Designing a minibinder against a betaproteobacterial thioesterase domain

The starting design is a 68-residue minibinder that sits against a helix and an exposed strand edge of its target, a thioesterase domain-containing protein from Betaproteobacteria. All structures and binding outcomes here come from computer models of the two proteins together, not from measurements.

Target sequence: MLGAMLDDVTAVLVTATLEPGAFCATLSLNTSFLAPAGVGTLNGRASFERRGANICNVRGEIWQGDTLVASAAAVCMVRRPRQAAAQVRPDR

Starting binder sequence: PRILERYKVIFDPKLSEKQMEEFRKIARRFQKIADEDPDYRLTLYITYFPDEDGKPRIAQEIALVELN

Computed backbone of the complex, before any changes:
């Protein structure tokens, strides 16, 4: 459960910042489970530790209230179609 | 760290195609600023609210954060 949430929050960050036509694949997700989670609201956070042209390192966290419940280091690979760089410029 | 700009969407129960595209445009703009200036970082927040029907209510927020 928490692992799937960490995979989701890290992938959403990468996907949201990618150019049209590009996609990502999670290569690894190294997870630490730090405290139990109860019933109720969960807060995910993600930020880049490193953002390369092809490989991104993303830190993910799941919080419940003031307790860090789990964290992960994700490695994501960016895939680009061969012709994506020939994109037509926007009119304005 | 200070939050300089933020943009939040709420799934009800889904984002429209327009909302998804707007979110991504704003996220790409924020990331371009962070790429060009090490004083700024992009952070994604997702809040998961449990729901009785097993359909979670989700808030998703992209933020441009100034590092001190």
């Amino acid at each position: 459960m928490l692992g799937a949430m960490l995979d989701d929050v890290t992938a959403v960050l990468v996907t949201a910042t990618l150019e049209p036509g590009a996609f990502c694949a999670t290569l690894s997700l190294n997870t630490s489970f730090l405290a139990p989670a109860g019933v109720g609201t969960l807060n995910g956070r993600a930020s880049f530790e490193r953002r390369g042209a092809n490989i991104c390192n993303v830190r993910g966290e799941i919080w419940q209230g003031d307790t860090l419940v789990a964290s992960a280091a994700a490695v994501c690979m960016v895939r680009r179609p061969r012709q994506a760089a020939a994109q037509v410029r926007p009119d304005r | 760290p200070r939050i300089l700009e933020r943009y939040k969407v709420i799934f009800d129960p889904k984002l429209s195609e327009k909302q998804m595209e707007e979110f991504r445009k704003i996220a790409r703009r924020f990331q371009k600023i962070a790429d060009e200036d090490p004083d700024y970082r992009l952070t994604l927040y997702i809040t998961y609210f449990p729901d009785e029907d097993g359909k979670p209510r989700i808030a998703q927020e992209i933020a441009l954060v100034e590092l001190n």

The binder's second strand runs along the target's strand edge, with binder Leu44, Ile46 and Tyr48 making backbone hydrogen bonds to target Ala46, Gly44 and Leu42, respectively. The side chains of binder Leu42, Leu44, Ile46 and Tyr48 face a hydrophobic stripe on the target helix: Met5, Val9, Val12 and Leu13. The binder's first helix covers target Ala16 and Thr17, and binder Asp35 forms a salt bridge with target Arg51.

Each round edits the incumbent, the best design up to that point, and is judged against it. Edits always name binder residues.

Round 1. Ala27Leu/Gln31Phe/Leu42Ile/Ile46Ser is expected to be a much weaker binder. Ser46 keeps the backbone hydrogen bond to target Gly44 but loses isoleucine's hold on target Val9 and Val12, and Ile42 only grazes target Leu13. On the binder helix, Leu27 and Phe31 both touch target Thr17, while Arg24 and Arg28 lose their packing against the target. Thinner hydrophobic cover and a crowded helix are both plausible causes, and this round cannot separate them.

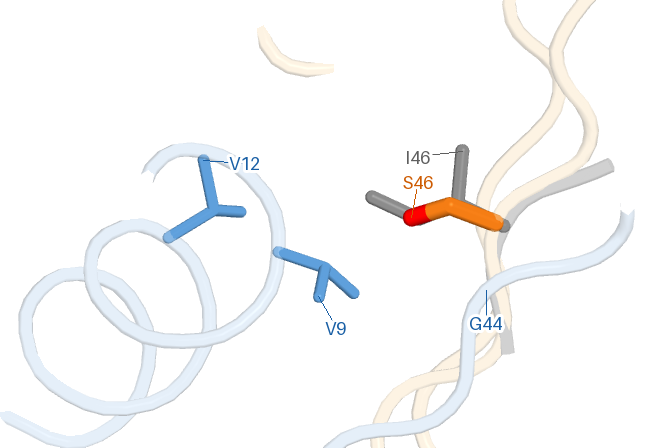
Ile46Ser beside target Val9, Val12 and Gly44, with the old side chain in gray, the new one in orange and target residues in blue. Only one of the repeated predictions is pictured each time, with dashes for its possible hydrogen bonds; the text follows the consensus of the predictions, so the two can differ.

Round 2. Ile58Thr leaves predicted binding about the same. This position on the binder's third strand makes no lasting contact with the target as either isoleucine or threonine, which may be why a more polar side chain is tolerated. The starting design remains the incumbent.

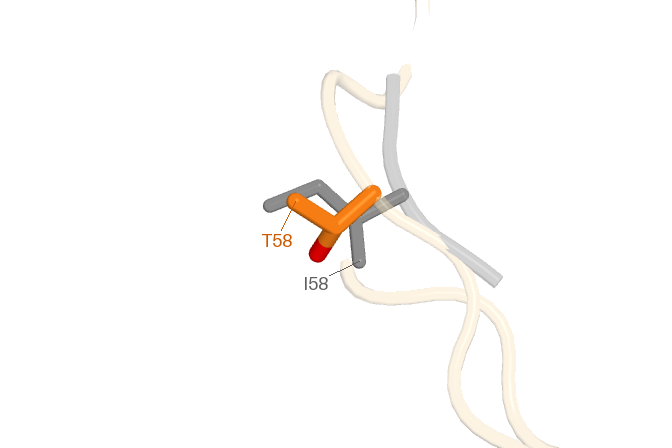
Ile58Thr, with no target residue near enough to be drawn.

Round 3. Leu44Asn is expected to hurt. Leucine lies against target Val9, Val12 and Leu13. Asparagine retains the Leu13 contact and the strand pairing, and adds a hydrogen bond to the backbone of target Val9, but no longer packs against either valine. Binder Gln60 now contacts target Val12, while binder Ile46 loses it. The new hydrogen bond apparently does not repay the cost of putting an amide on a hydrophobic surface.

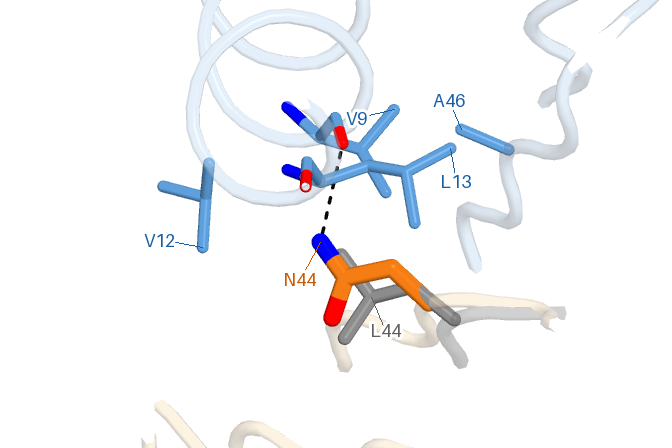
Leu44Asn with target Val9, Val12, Leu13 and Ala46.

Round 4. With Gln60Ala, predicted binding is weaker. Glutamine, on the binder's third strand, only brushes target Val12, and alanine falls short of it. Binder Ile46 also loses its contact with that valine, so Gln60 may help by supporting the packing of its neighbour.

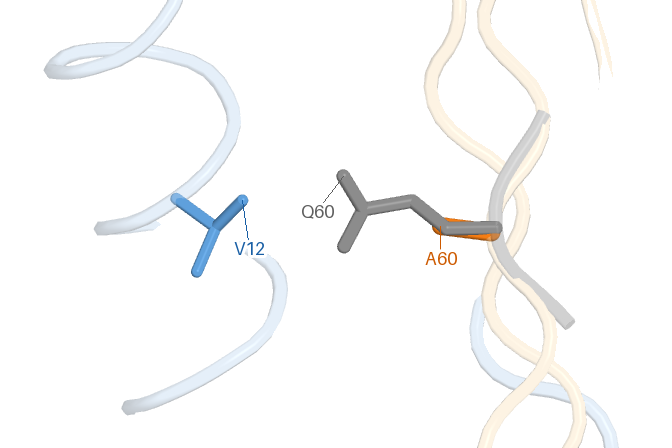
Gln60Ala next to target Val12.

Round 5. Arg24Lys makes no appreciable difference to predicted binding. Both side chains rest on target Ala16 from the binder helix, and both offer a long aliphatic stem with a positive tip, which seems sufficient here. The incumbent keeps arginine.

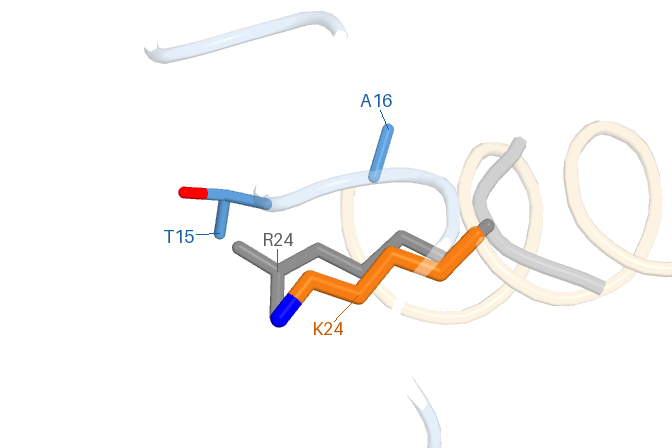
Arg24Lys near target Thr15 and Ala16.

Round 6. Arg41Gln/Leu44Tyr/Ile46Phe/Tyr48Phe is predicted to diminish binding. The strand pairing survives, Tyr44 touches the same target residues as leucine, and position 41 remains marginal. Binder Phe46, however, trades target Val12 for Gly44. Binder Phe48 lacks the hydroxyl that hydrogen bonds to target Asp8, and also loses the packing against target Met5 and Leu42. Those losses could explain the result, though none is tested alone.

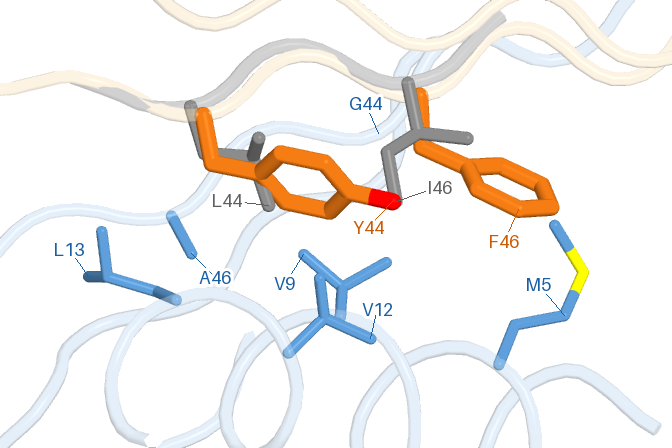
Leu44Tyr/Ile46Phe with target Met5, Val9, Val12, Leu13, Gly44 and Ala46.

Round 7. Leu44Phe is expected to hurt badly. Phenylalanine reaches target Val9, Val12 and Leu13 just as leucine does, but binder Ile46 loses target Val12 and binder Gln31 loses target Thr17. The rigid ring may shift how the binder seats. Size alone does not explain the severity, since the design carrying Tyr44 suffers a smaller predicted loss.

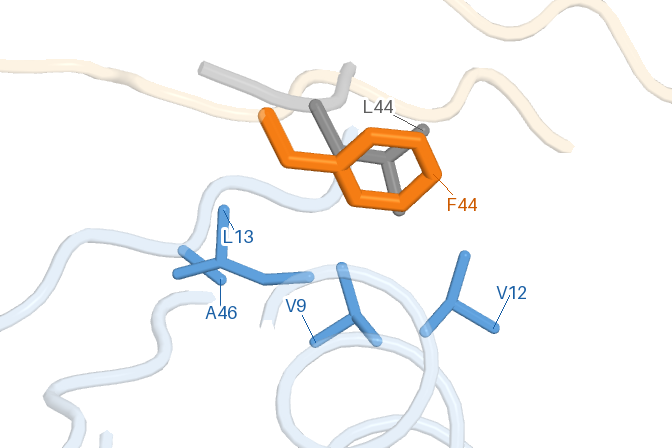
Leu44Phe against target Val9, Val12, Leu13 and Ala46.

Round 8. For Phe23Trp/Arg41Trp/Leu44Phe/Phe49Tyr, predicted binding is far weaker. The model cannot place this binder reliably, so its contacts cannot be read. In the incumbent, Phe23 touches target Ala16, Arg41 skims target Ser47 and Phe49 rests on target Thr41. Leu44Phe causes a large predicted loss by itself, so this round says little about the other edits.

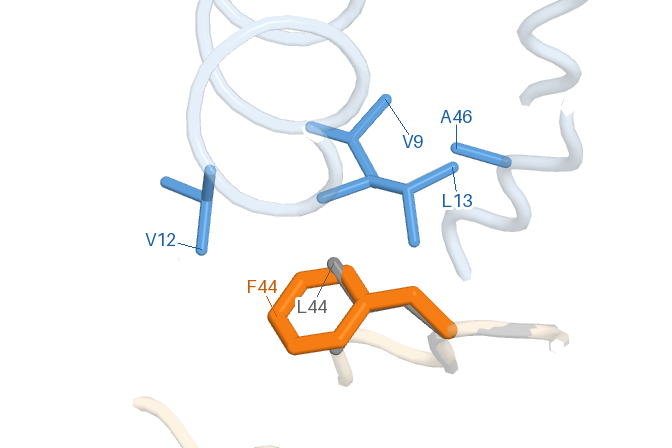
The Leu44Phe edit of this combination, with target Val9, Val12, Leu13 and Ala46.

Round 9. Leu44Gln is predicted to diminish binding sharply, and no dependable bound arrangement emerges. Like asparagine, glutamine brings a polar amide to where leucine meets target Val9, Val12 and Leu13. Together with the phenylalanine result, this suggests that the site is sensitive to both polarity and shape.

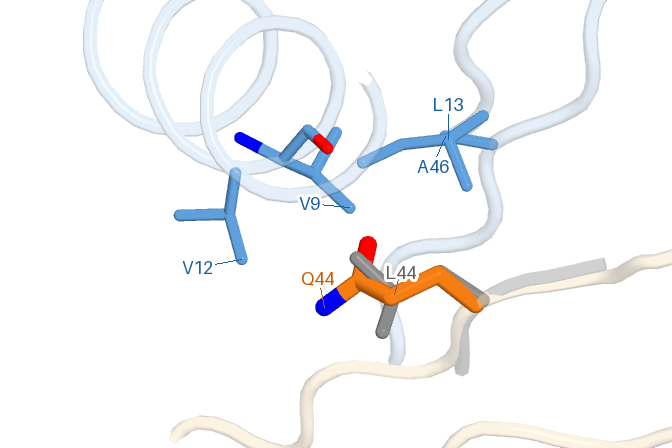
Leu44Gln with target Val9, Val12, Leu13 and Ala46.

Round 10. Leu42Lys/Leu44Ala/Ile46Val/Gln60Ile is expected to be a far weaker binder. Its position on the target is uncertain, so we can reason only from the incumbent. Lysine puts a charge where binder Leu42 meets target Leu13, alanine and valine shorten the side chains covering target Val9 and Val12, and isoleucine replaces the glutamine beside them. Much of the hydrophobic contact is probably disturbed at once.

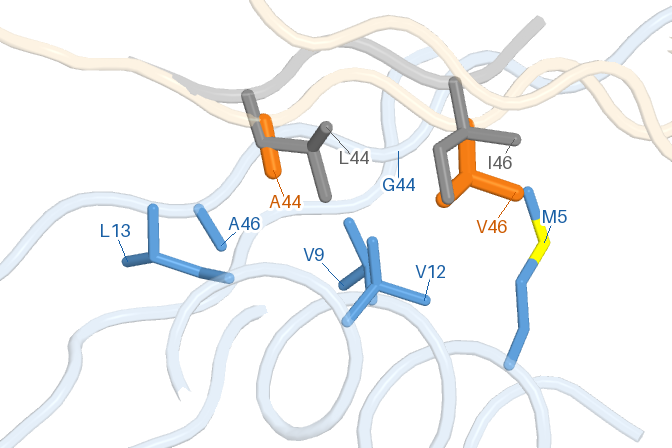
Leu44Ala/Ile46Val with target Met5, Val9, Val12, Leu13, Gly44 and Ala46.

Round 11. Phe23Met gives weaker predicted binding. The ring on the binder helix lies against target Ala16, whereas methionine makes only glancing contact, and binder Gln31 loses target Thr17 as well. A flexible chain may hold the helix against the target less well than phenylalanine does.

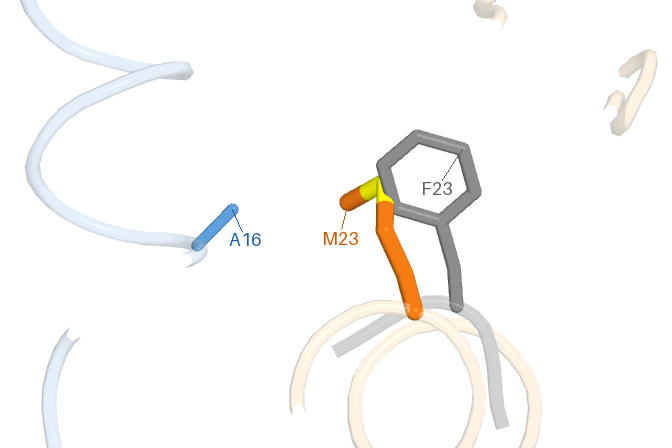
Phe23Met beside target Ala16.

Round 12. Gln31Ala is predicted to boost binding. Glutamine reaches from the binder helix to target Thr17, Phe48 and Arg51. Alanine keeps only Thr17, but binder Leu42 now meets target Phe48. A likely reading is that removing a long polar side chain lets these hydrophobic groups close together, with alanine also suiting a helix well. This design becomes the incumbent.

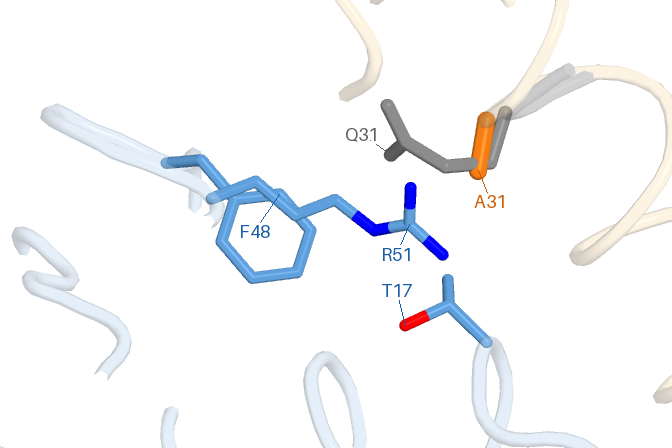
Gln31Ala with target Thr17, Phe48 and Arg51.

Round 13. Pro50Val is expected neither to help nor to hurt. Valine gives up the contacts that proline makes from the binder loop to target Gly40 and Thr41, and binder Tyr48 loses its packing against target Leu42. Meanwhile, binder Arg24 gains hydrogen bonds to the backbone of target Thr15 and Leu18. These changes may offset each other, and proline stays.

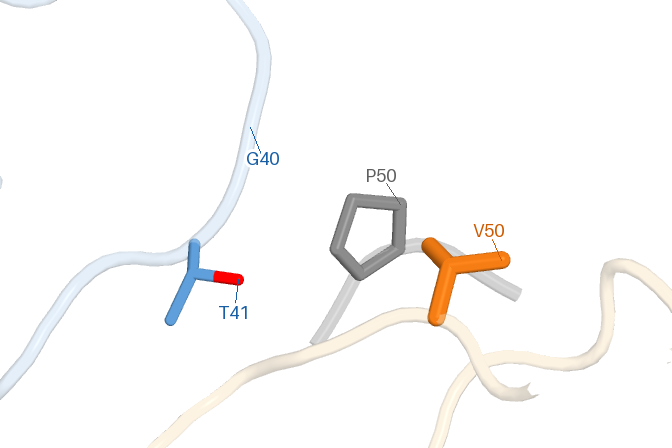
Pro50Val near target Gly40 and Thr41.

Round 14. Phe23Tyr/Ala31Leu/Tyr45Leu/Ile46Leu is expected to hurt greatly. Binder Tyr23 and Leu45 keep their predecessors' contacts with target Ala16 and Arg45, respectively, but Leu46 slips from target Val12 toward Gly44. Leu31 extends to target Arg51, while binder Leu42 loses target Phe48 and binder Arg28 loses target Thr17. This fits the idea that bulk at position 31 obstructs close packing, although the other edits may share the blame.

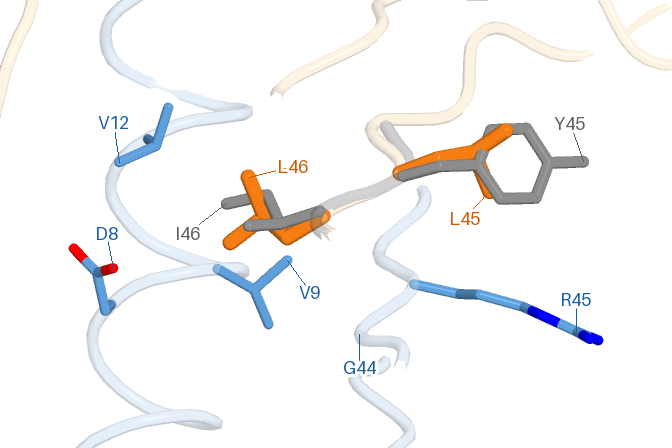
Ile46Leu/Tyr45Leu with target Asp8, Val9, Val12, Gly44 and Arg45.

Round 15. With Ala27Asn/Asp35Glu/Leu44Met/Ile62Val, predicted binding is much weaker, and the model settles on no trustworthy complex. The edits put a polar group where binder Ala27 meets target Ala16, lengthen the acid that pairs with target Arg51, and alter two side chains near target Leu13. Earlier rounds make Leu44Met a suspect, but do not establish it as the cause.

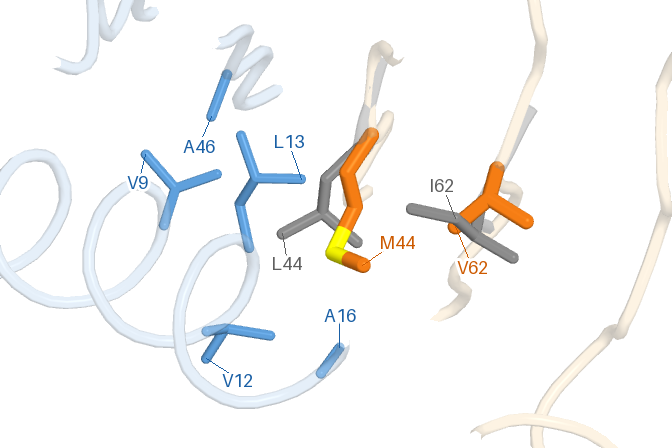
Leu44Met/Ile62Val with target Val9, Val12, Leu13, Ala16 and Ala46.

Round 16. Thr43Val leaves predicted binding essentially unchanged. Both residues are beta-branched and suit the binder strand, and both only skim target Ala46 and Ser47. The threonine hydroxyl appears to contribute little, and the edit is not adopted on its own.

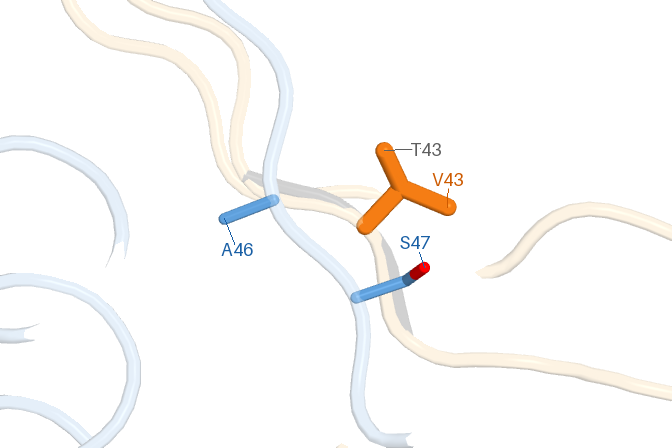
Thr43Val beside target Ala46 and Ser47.

Round 17. Lys25Arg/Thr43Val/Phe49Glu/Glu66Leu is expected to be a stronger binder. Val43 now lies against target Arg45, and Glu49 replaces phenylalanine's packing on target Thr41 with a hydrogen bond. Binder Arg57, itself unedited, gains a salt bridge to target Asp8. Positions 25 and 66 stay clear of the target before and after. The new polar contacts may account for the gain, but only Thr43Val has been tested alone, with no clear effect, so the credit belongs to the set. All four edits pass into the new incumbent.

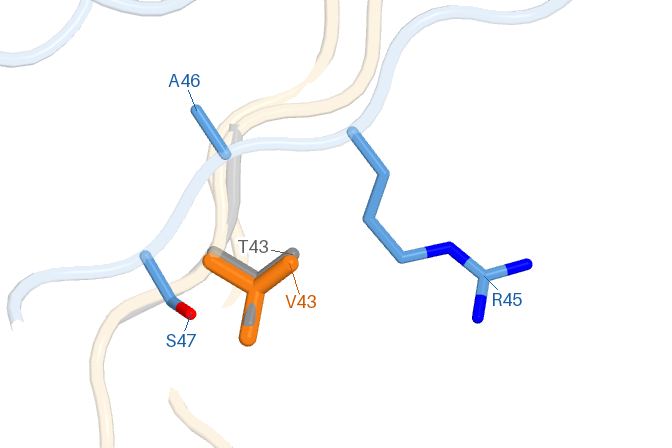
The Thr43Val edit of this combination, with target Arg45, Ala46 and Ser47.

Round 18. Asp35Asn is predicted to diminish binding. Asparagine is about the size of aspartate but has no charge, so the salt bridge from the binder helix to target Arg51 gives way to a faint contact. Binder Val43 also loses target Arg45. The negative charge is probably what matters here, and aspartate is retained.

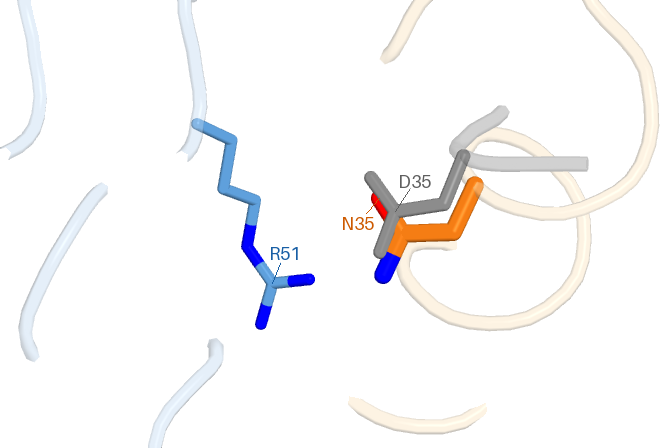
Asp35Asn next to target Arg51.

The best design overall is the one from round 17, carrying Lys25Arg/Gln31Ala/Thr43Val/Phe49Glu/Glu66Leu. It is expected to be a much stronger binder than the starting design, and its interface is modelled with confidence.

Final binder sequence: PRILERYKVIFDPKLSEKQMEEFRRIARRFAKIADEDPDYRLVLYITYEPDEDGKPRIAQEIALVLLN

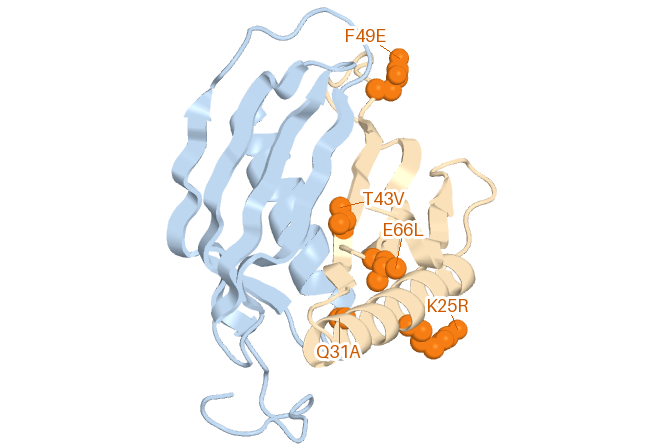
The whole final complex, with the target in pale blue, the binder in pale orange and the side chains that differ from the start as orange spheres.

For this target, the predictions favor a binder strand that pairs with the backbone of target Leu42, Gly44 and Ala46 while laying branched aliphatic side chains over target Val9, Val12 and Leu13. Binder Leu42, Leu44 and Ile46 fill that role. The evidence is firmest for Leu44, where amides and phenylalanine each weaken predicted binding; positions 42 and 46 were changed only in combinations. Binder Tyr48 extends the surface to target Met5 and hydrogen bonds to target Asp8, and Gln60 is preferred to alanine beside target Val12.

On the binder helix, the predictions favor a small residue at 31, facing target Thr17, and an acid at 35, paired with target Arg51. Phenylalanine is preferred to methionine at 23, although it is not among the final design's direct contacts. At the other end of the interface, binder Glu49 and Arg57 supply polar partners for target Thr41 and Asp8, with their separate contributions untested. Binder positions 24, 43, 50 and 58 tolerate the replacements tried.

The changes to avoid, on these predictions, are polar or aromatic residues at binder position 44, loss of the charge at 35, and probably bulk at 31 or anything that draws Ile46 away from target Val12.